The target is an acetyltransferase from Terrisporobacter.

Target sequence: MKNIVIIGAGGLAREVQHVIEKINHKNNQWNLIGFIDENLDNKGNLLNGDKIIGNFDDLAQNIINQELYYVCAIGNTKIKKRLVKQAKENNLKPATLVDPDIFISKSVSINEGSVIYGNTNLTTNIDIGKHVIINPGCTIGHDVVVEDYAIVLPGARVSGNVTIGECSTIGASSTVIQNLIVGKNSFVGAGAVVTKNIDESVTVVGCPARPIGFNKQM

Starting minibinder sequence: SERFERFLERFSAMSSERRSRVMARIRDGIRERAEAAGDPERAEAADALYESFAEMQPVADELGMNDLVLPYLSVAQDVFGVTDEDLEAAARS

All structures and outcomes here come from a model's predictions, and none has been measured in an experiment.

The first variant, E55K, is predicted to bind far better than the starting design. Binder position 55 lies in helix 3, where the glutamate only grazes target loop residues A190 and G191, and the lysine keeps just a light touch on A190. No new hydrogen bond or salt bridge appears, so the contacts do not explain the gain. The reversal of charge may suit the surroundings, but that is an inference. E55K is carried forward, and this variant becomes the incumbent, the best design so far.

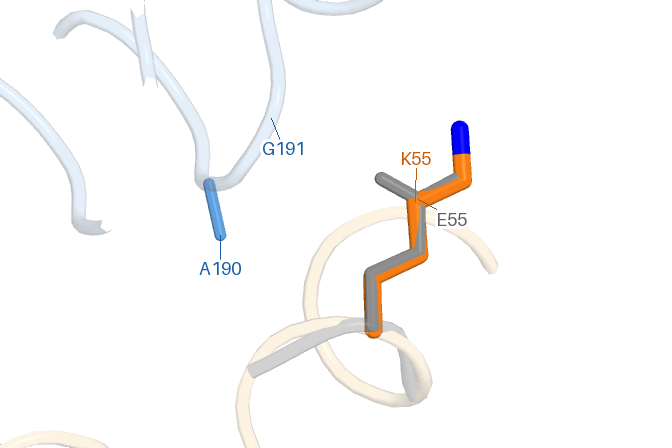
Close-up of E55K with target A190 and G191, showing the old side chain in gray, the new one in orange and target residues in blue. Each close-up shows one of several predicted models, with close polar atoms joined by dashes; the description keeps to bonds found in a majority of the models.

Y72L is expected to hurt greatly. In the incumbent, this tyrosine in binder helix 4 rests against target F187 and hydrogen-bonds to the backbone of target A190. With leucine, the model cannot place the binder reliably, so no new contacts can be described. Leucine lacks both the aromatic ring and the hydroxyl, and this variant alone cannot say which loss matters more. Y72 stays.

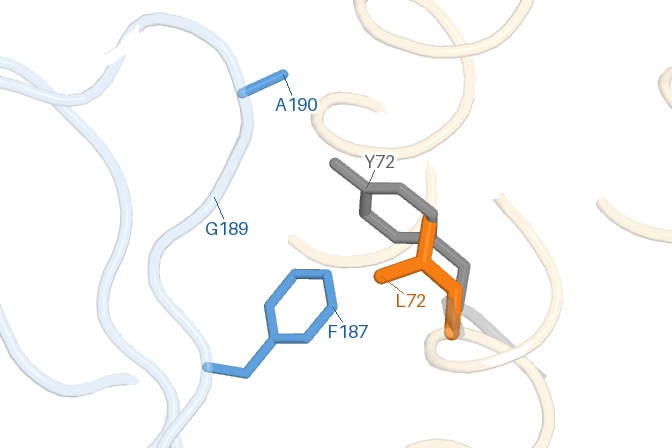
Close-up of Y72L with target F187, G189 and A190.

With L68Y, the binder is predicted to bind worse. The leucine, also in helix 4, lies against target P154. Tyrosine keeps that contact, reaches target L12, N135 and L153, and forms a hydrogen bond with N135. However, the neighboring binder residue D67 loses its packing against target G11. The larger ring may earn its extra contacts at the cost of unsettling that neighbor, and the incumbent keeps L68.

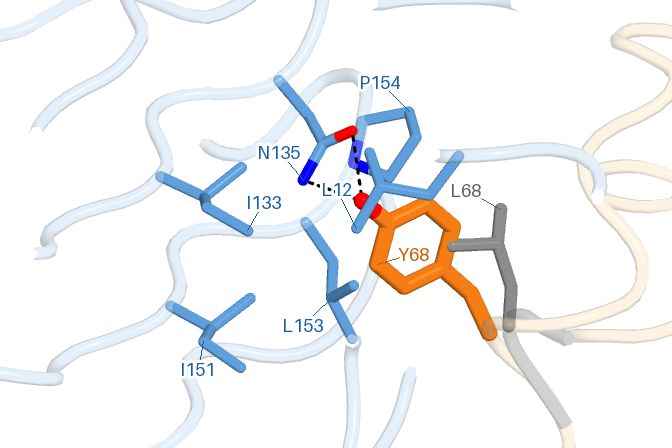
Close-up of L68Y with target L12, I133, N135, I151, L153 and P154.

E9L leaves predicted binding about the same. The glutamate in binder helix 1 hydrogen-bonds to target N39 and N42, but it also sits near the like charge of target D37. Leucine retains the packing against N39 while removing both the hydrogen bonding and the possible repulsion. These effects may cancel, or both may be minor. The replacement is not adopted.

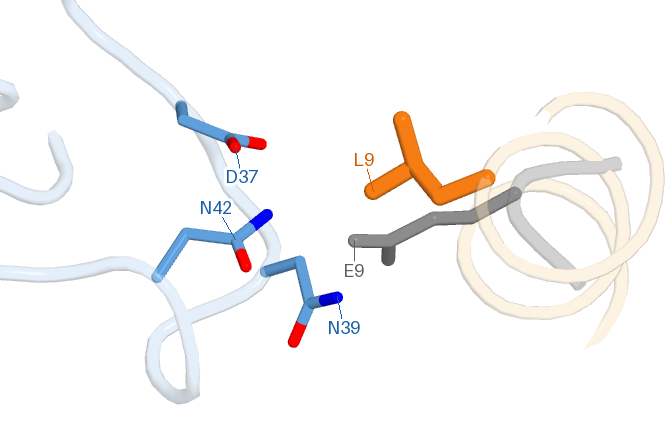
Close-up of E9L with target D37, N39 and N42.

M56F makes binding much less likely, by the model. The methionine in binder helix 3 fits against target A172 and A190, and phenylalanine meets the same residues, so the contacts alone do not account for the drop. A plausible reading is that a broad, rigid ring fits poorly against these small loop residues, where a flexible methionine can adjust. The incumbent is unchanged.

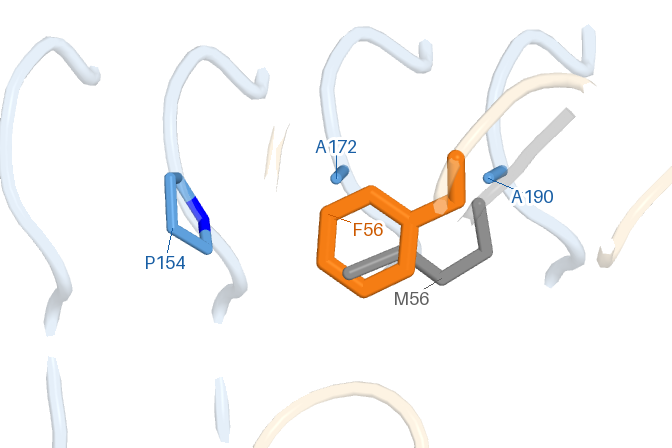
Close-up of M56F with target P154, A172 and A190.

The variant V79Q is predicted to bind far worse. The binder's valine, in helix 4, sits against G213 in a target strand, and with glutamine the model finds no dependable arrangement of the complex. Glycine has no side chain, so a compact nonpolar group can approach its backbone closely. A longer, polar side chain probably suits that close approach poorly, although there is no reliable structure to show it. V79 is retained.

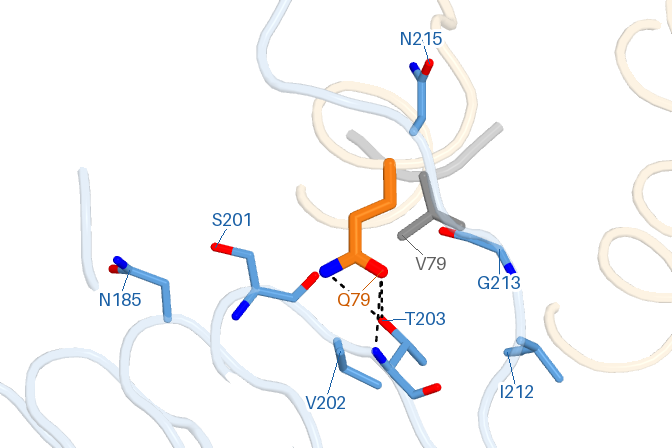
Close-up of V79Q with target N185, S201, V202, T203, I212, G213 and N215.

L49F is expected to help. The leucine in binder helix 3 is in firm contact with target I212, whereas the phenylalanine only brushes it. Direct contact therefore diminishes as the prediction improves, and it offers no explanation. The ring might instead improve packing among the binder's own helices, though this is conjecture. L49F joins E55K in the new incumbent.

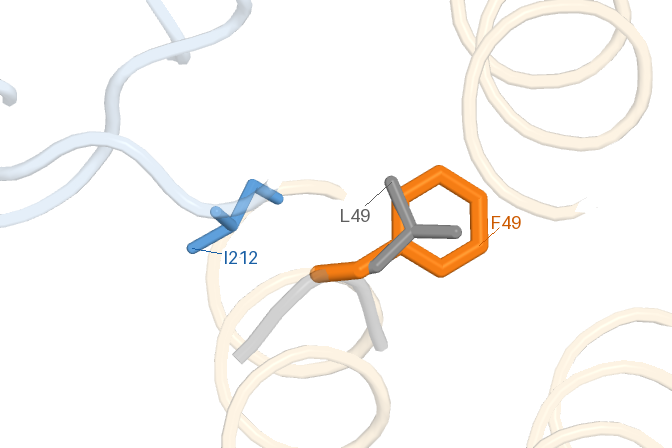
Close-up of L49F with target I212.

For Y72F, the model predicts far worse binding. Phenylalanine preserves the binder's ring contact with target F187, but without a hydroxyl it cannot hydrogen-bond to the backbone of target A190. This replacement isolates what Y72L could not: keeping the ring is not enough. Both variants lack the hydroxyl and both fare much worse, which points to that hydrogen bond as an anchor of the modelled interface. The tyrosine remains.

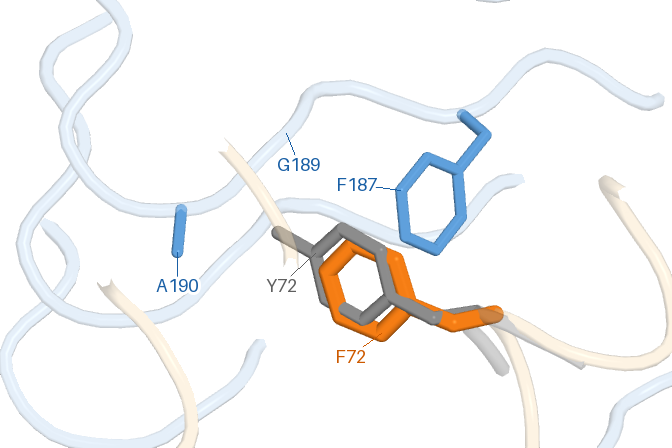
Close-up of Y72F with target F187, G189 and A190.

D67E is predicted to bind worse. The aspartate in binder helix 4 nestles against target G10, G11 and L12 and accepts hydrogen bonds from the backbone of G11 and L12. Glutamate makes the same set of contacts, so any difference lies in finer detail. Backbone NH groups at the start of a helix are a favorable site for a carboxylate, and the shorter aspartate may reach them with less strain and less loss of flexibility. D67 is kept.

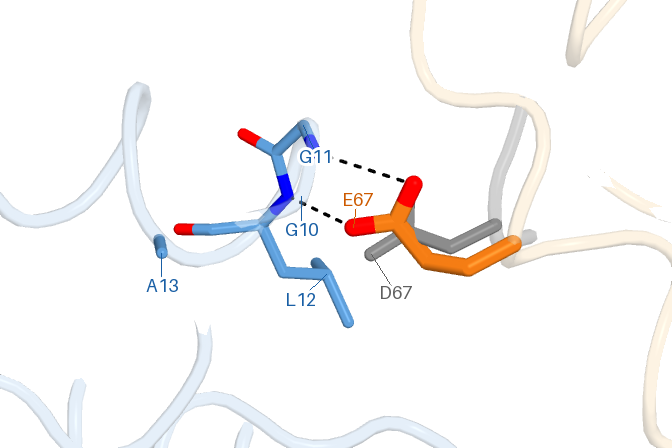
Close-up of D67E with target G10, G11, L12 and A13.

M56F, now made in the incumbent that carries L49F, is again expected to hurt greatly. Like the methionine, the ring touches target A172 and A190, but this time other contacts along binder helix 3 disappear. Binder S52 loses its hydrogen bond to the backbone of target A190, binder V59 parts from target A172, and binder L63 parts from target P154. This pattern suggests that the ring wedges the helix away from the target. The replacement is discarded.

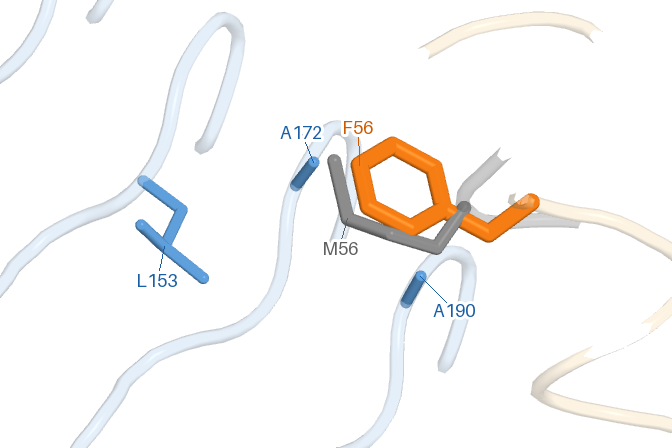
Close-up of M56F with target L153, A172 and A190.

With S52Y, binding is much less likely, by the model. The serine in binder helix 3 hydrogen-bonds to the backbone of target A190 and lies against target V205. The tyrosine variant yields no trustworthy placement of the binder. Tyrosine also has a hydroxyl, but holds it much farther from the helix on a bulky ring, which probably cannot fit where serine does. The incumbent keeps S52.

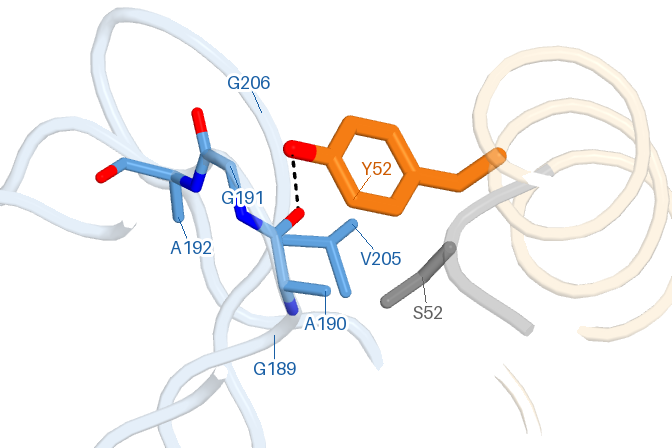
Close-up of S52Y with target G189, A190, G191, A192, V205 and G206.

E5Q makes no appreciable difference to predicted binding. The glutamate in binder helix 1 forms a salt bridge with target R82 and leans on target I79, while lying close to the like-charged target E38. Neutral glutamine only skims these residues. As at binder position 9, an attraction and a repulsion are removed together, which may explain the lack of net change. E5 stays in place.

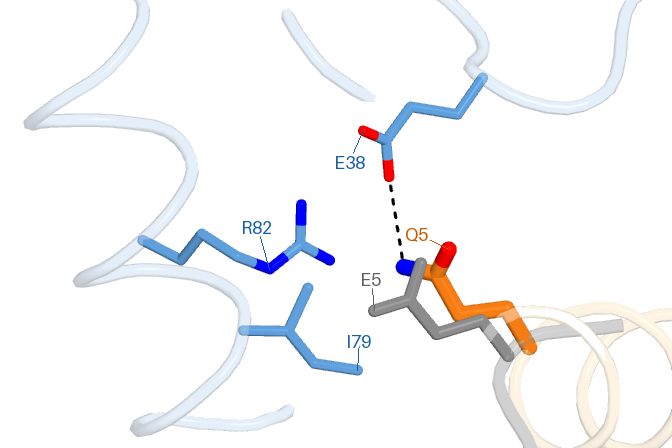
Close-up of E5Q with target E38, I79 and R82.

The variant M56A is predicted to bind better. Where the binder's methionine presses against target A172 and A190, alanine makes only faint contact with A190. Elsewhere, binder L68 gains contact with target L153 and gives up target L12, suggesting a small shift in how the binder sits. Alanine outperforms methionine and phenylalanine falls far below it, so space here appears limited, and a small side chain may let the surrounding residues settle. M56A enters the incumbent alongside L49F and E55K.

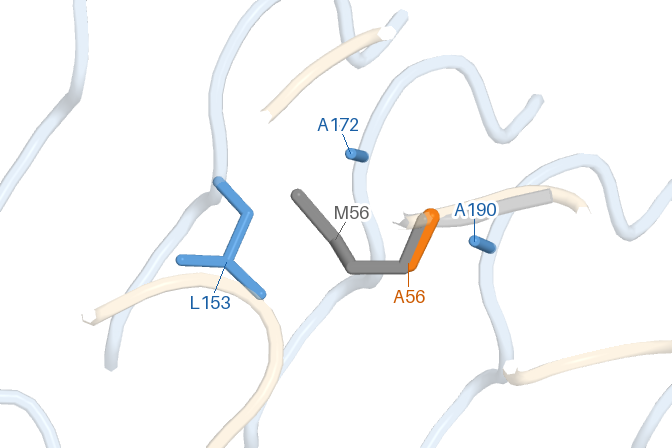
Close-up of M56A with target L153, A172 and A190.

R18E is expected neither to help nor to hurt. Position 18 lies in binder helix 2, and neither arginine nor glutamate makes lasting contact with the target. The indifference to a charge reversal is consistent with a position outside the interface, and it suggests that the binder's net charge alone is not decisive. The replacement is not carried forward.

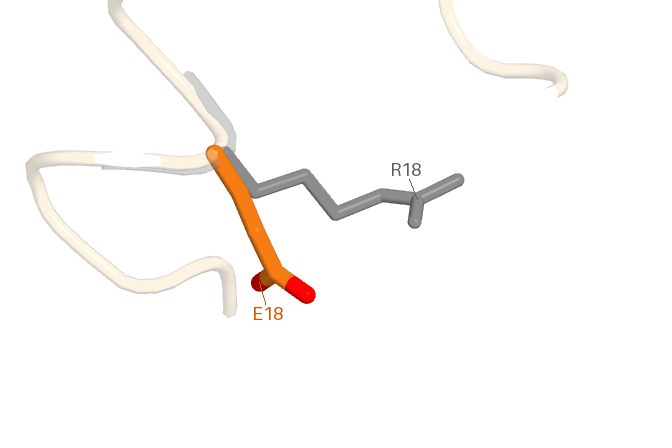
Close-up of R18E, with no target residue near enough to be drawn.

With L63F, predicted binding is essentially unchanged. The leucine in binder helix 3 contacts target P154, and phenylalanine keeps this contact while extending to target P136. Meanwhile, binder V79 loses touch with target N215. Aromatic rings often sit well against prolines, and this site seems to have room for one, but the added contact brings no net benefit. The incumbent retains L63.

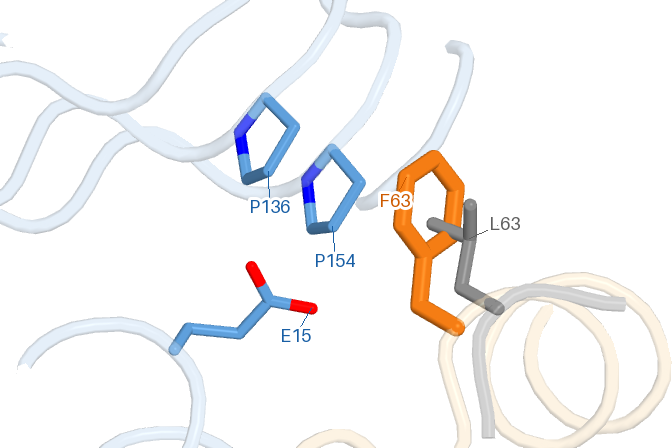
Close-up of L63F with target E15, P136 and P154.

L8Q is predicted to bind about as well as the incumbent. The leucine in binder helix 1 just reaches target I79, and glutamine makes similarly slight contact with target N76 and I79. Farther away, binder V59 gains contact with target P154, while binder V79 loses target N215. Position 8 appears peripheral enough to accept either a nonpolar or a polar side chain, and L8 is kept.

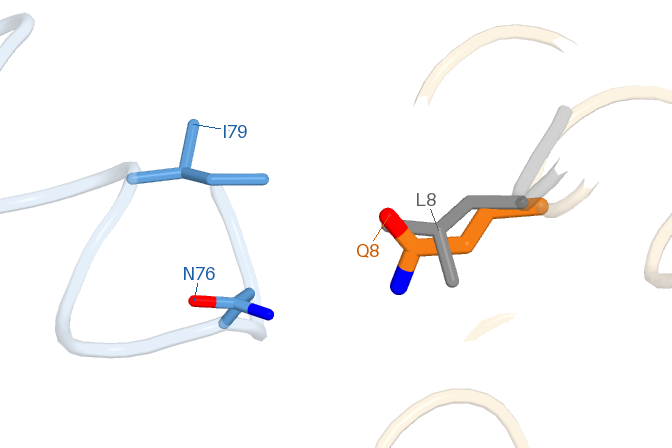
Close-up of L8Q with target N76 and I79.

The best design overall carries L49F+E55K+M56A, all in binder helix 3. It is predicted to bind far better than the starting design, and the model is confident in its interface.

Final sequence: SERFERFLERFSAMSSERRSRVMARIRDGIRERAEAAGDPERAEAADAFYESFAKAQPVADELGMNDLVLPYLSVAQDVFGVTDEDLEAAARS

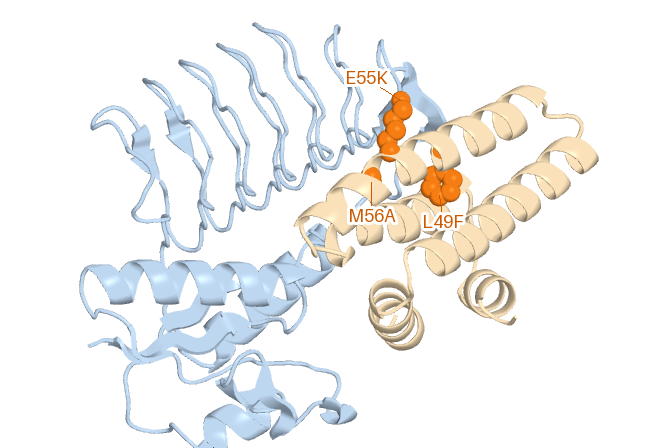
The whole final complex, with the target in pale blue, the binder in pale orange and the side chains that differ from the start as orange spheres.

Against this target, the predictions favor a binder whose helices 3 and 4 fit closely and form hydrogen bonds to the target's backbone. The backbone of target A190 is served by a small serine at binder position 52 and a tyrosine at 72, whose hydroxyl appears essential and whose ring meets target F187. The backbone of target G11 and L12 prefers aspartate to glutamate at binder position 67. Nonpolar side chains support these anchors: a compact valine at 79 against target G213, leucine at 68 against target L153 and P154, and either leucine or phenylalanine at 63 against target P154.

Along binder helix 3, the predictions also favor alanine at 56, lysine over glutamate at 55 and phenylalanine over leucine at 49, although the last two preferences are not explained by target contacts. The replacements tried at binder positions 5, 8, 9 and 18 matter little. The changes to avoid, by the model, are bulky rings at binder positions 52, 56 and 68, a longer acid at 67, a long polar side chain at 79, and loss of the hydroxyl at 72. Adding contacts does not by itself improve predicted binding, and near target A172 and A190 the model favors leaving room for a close fit.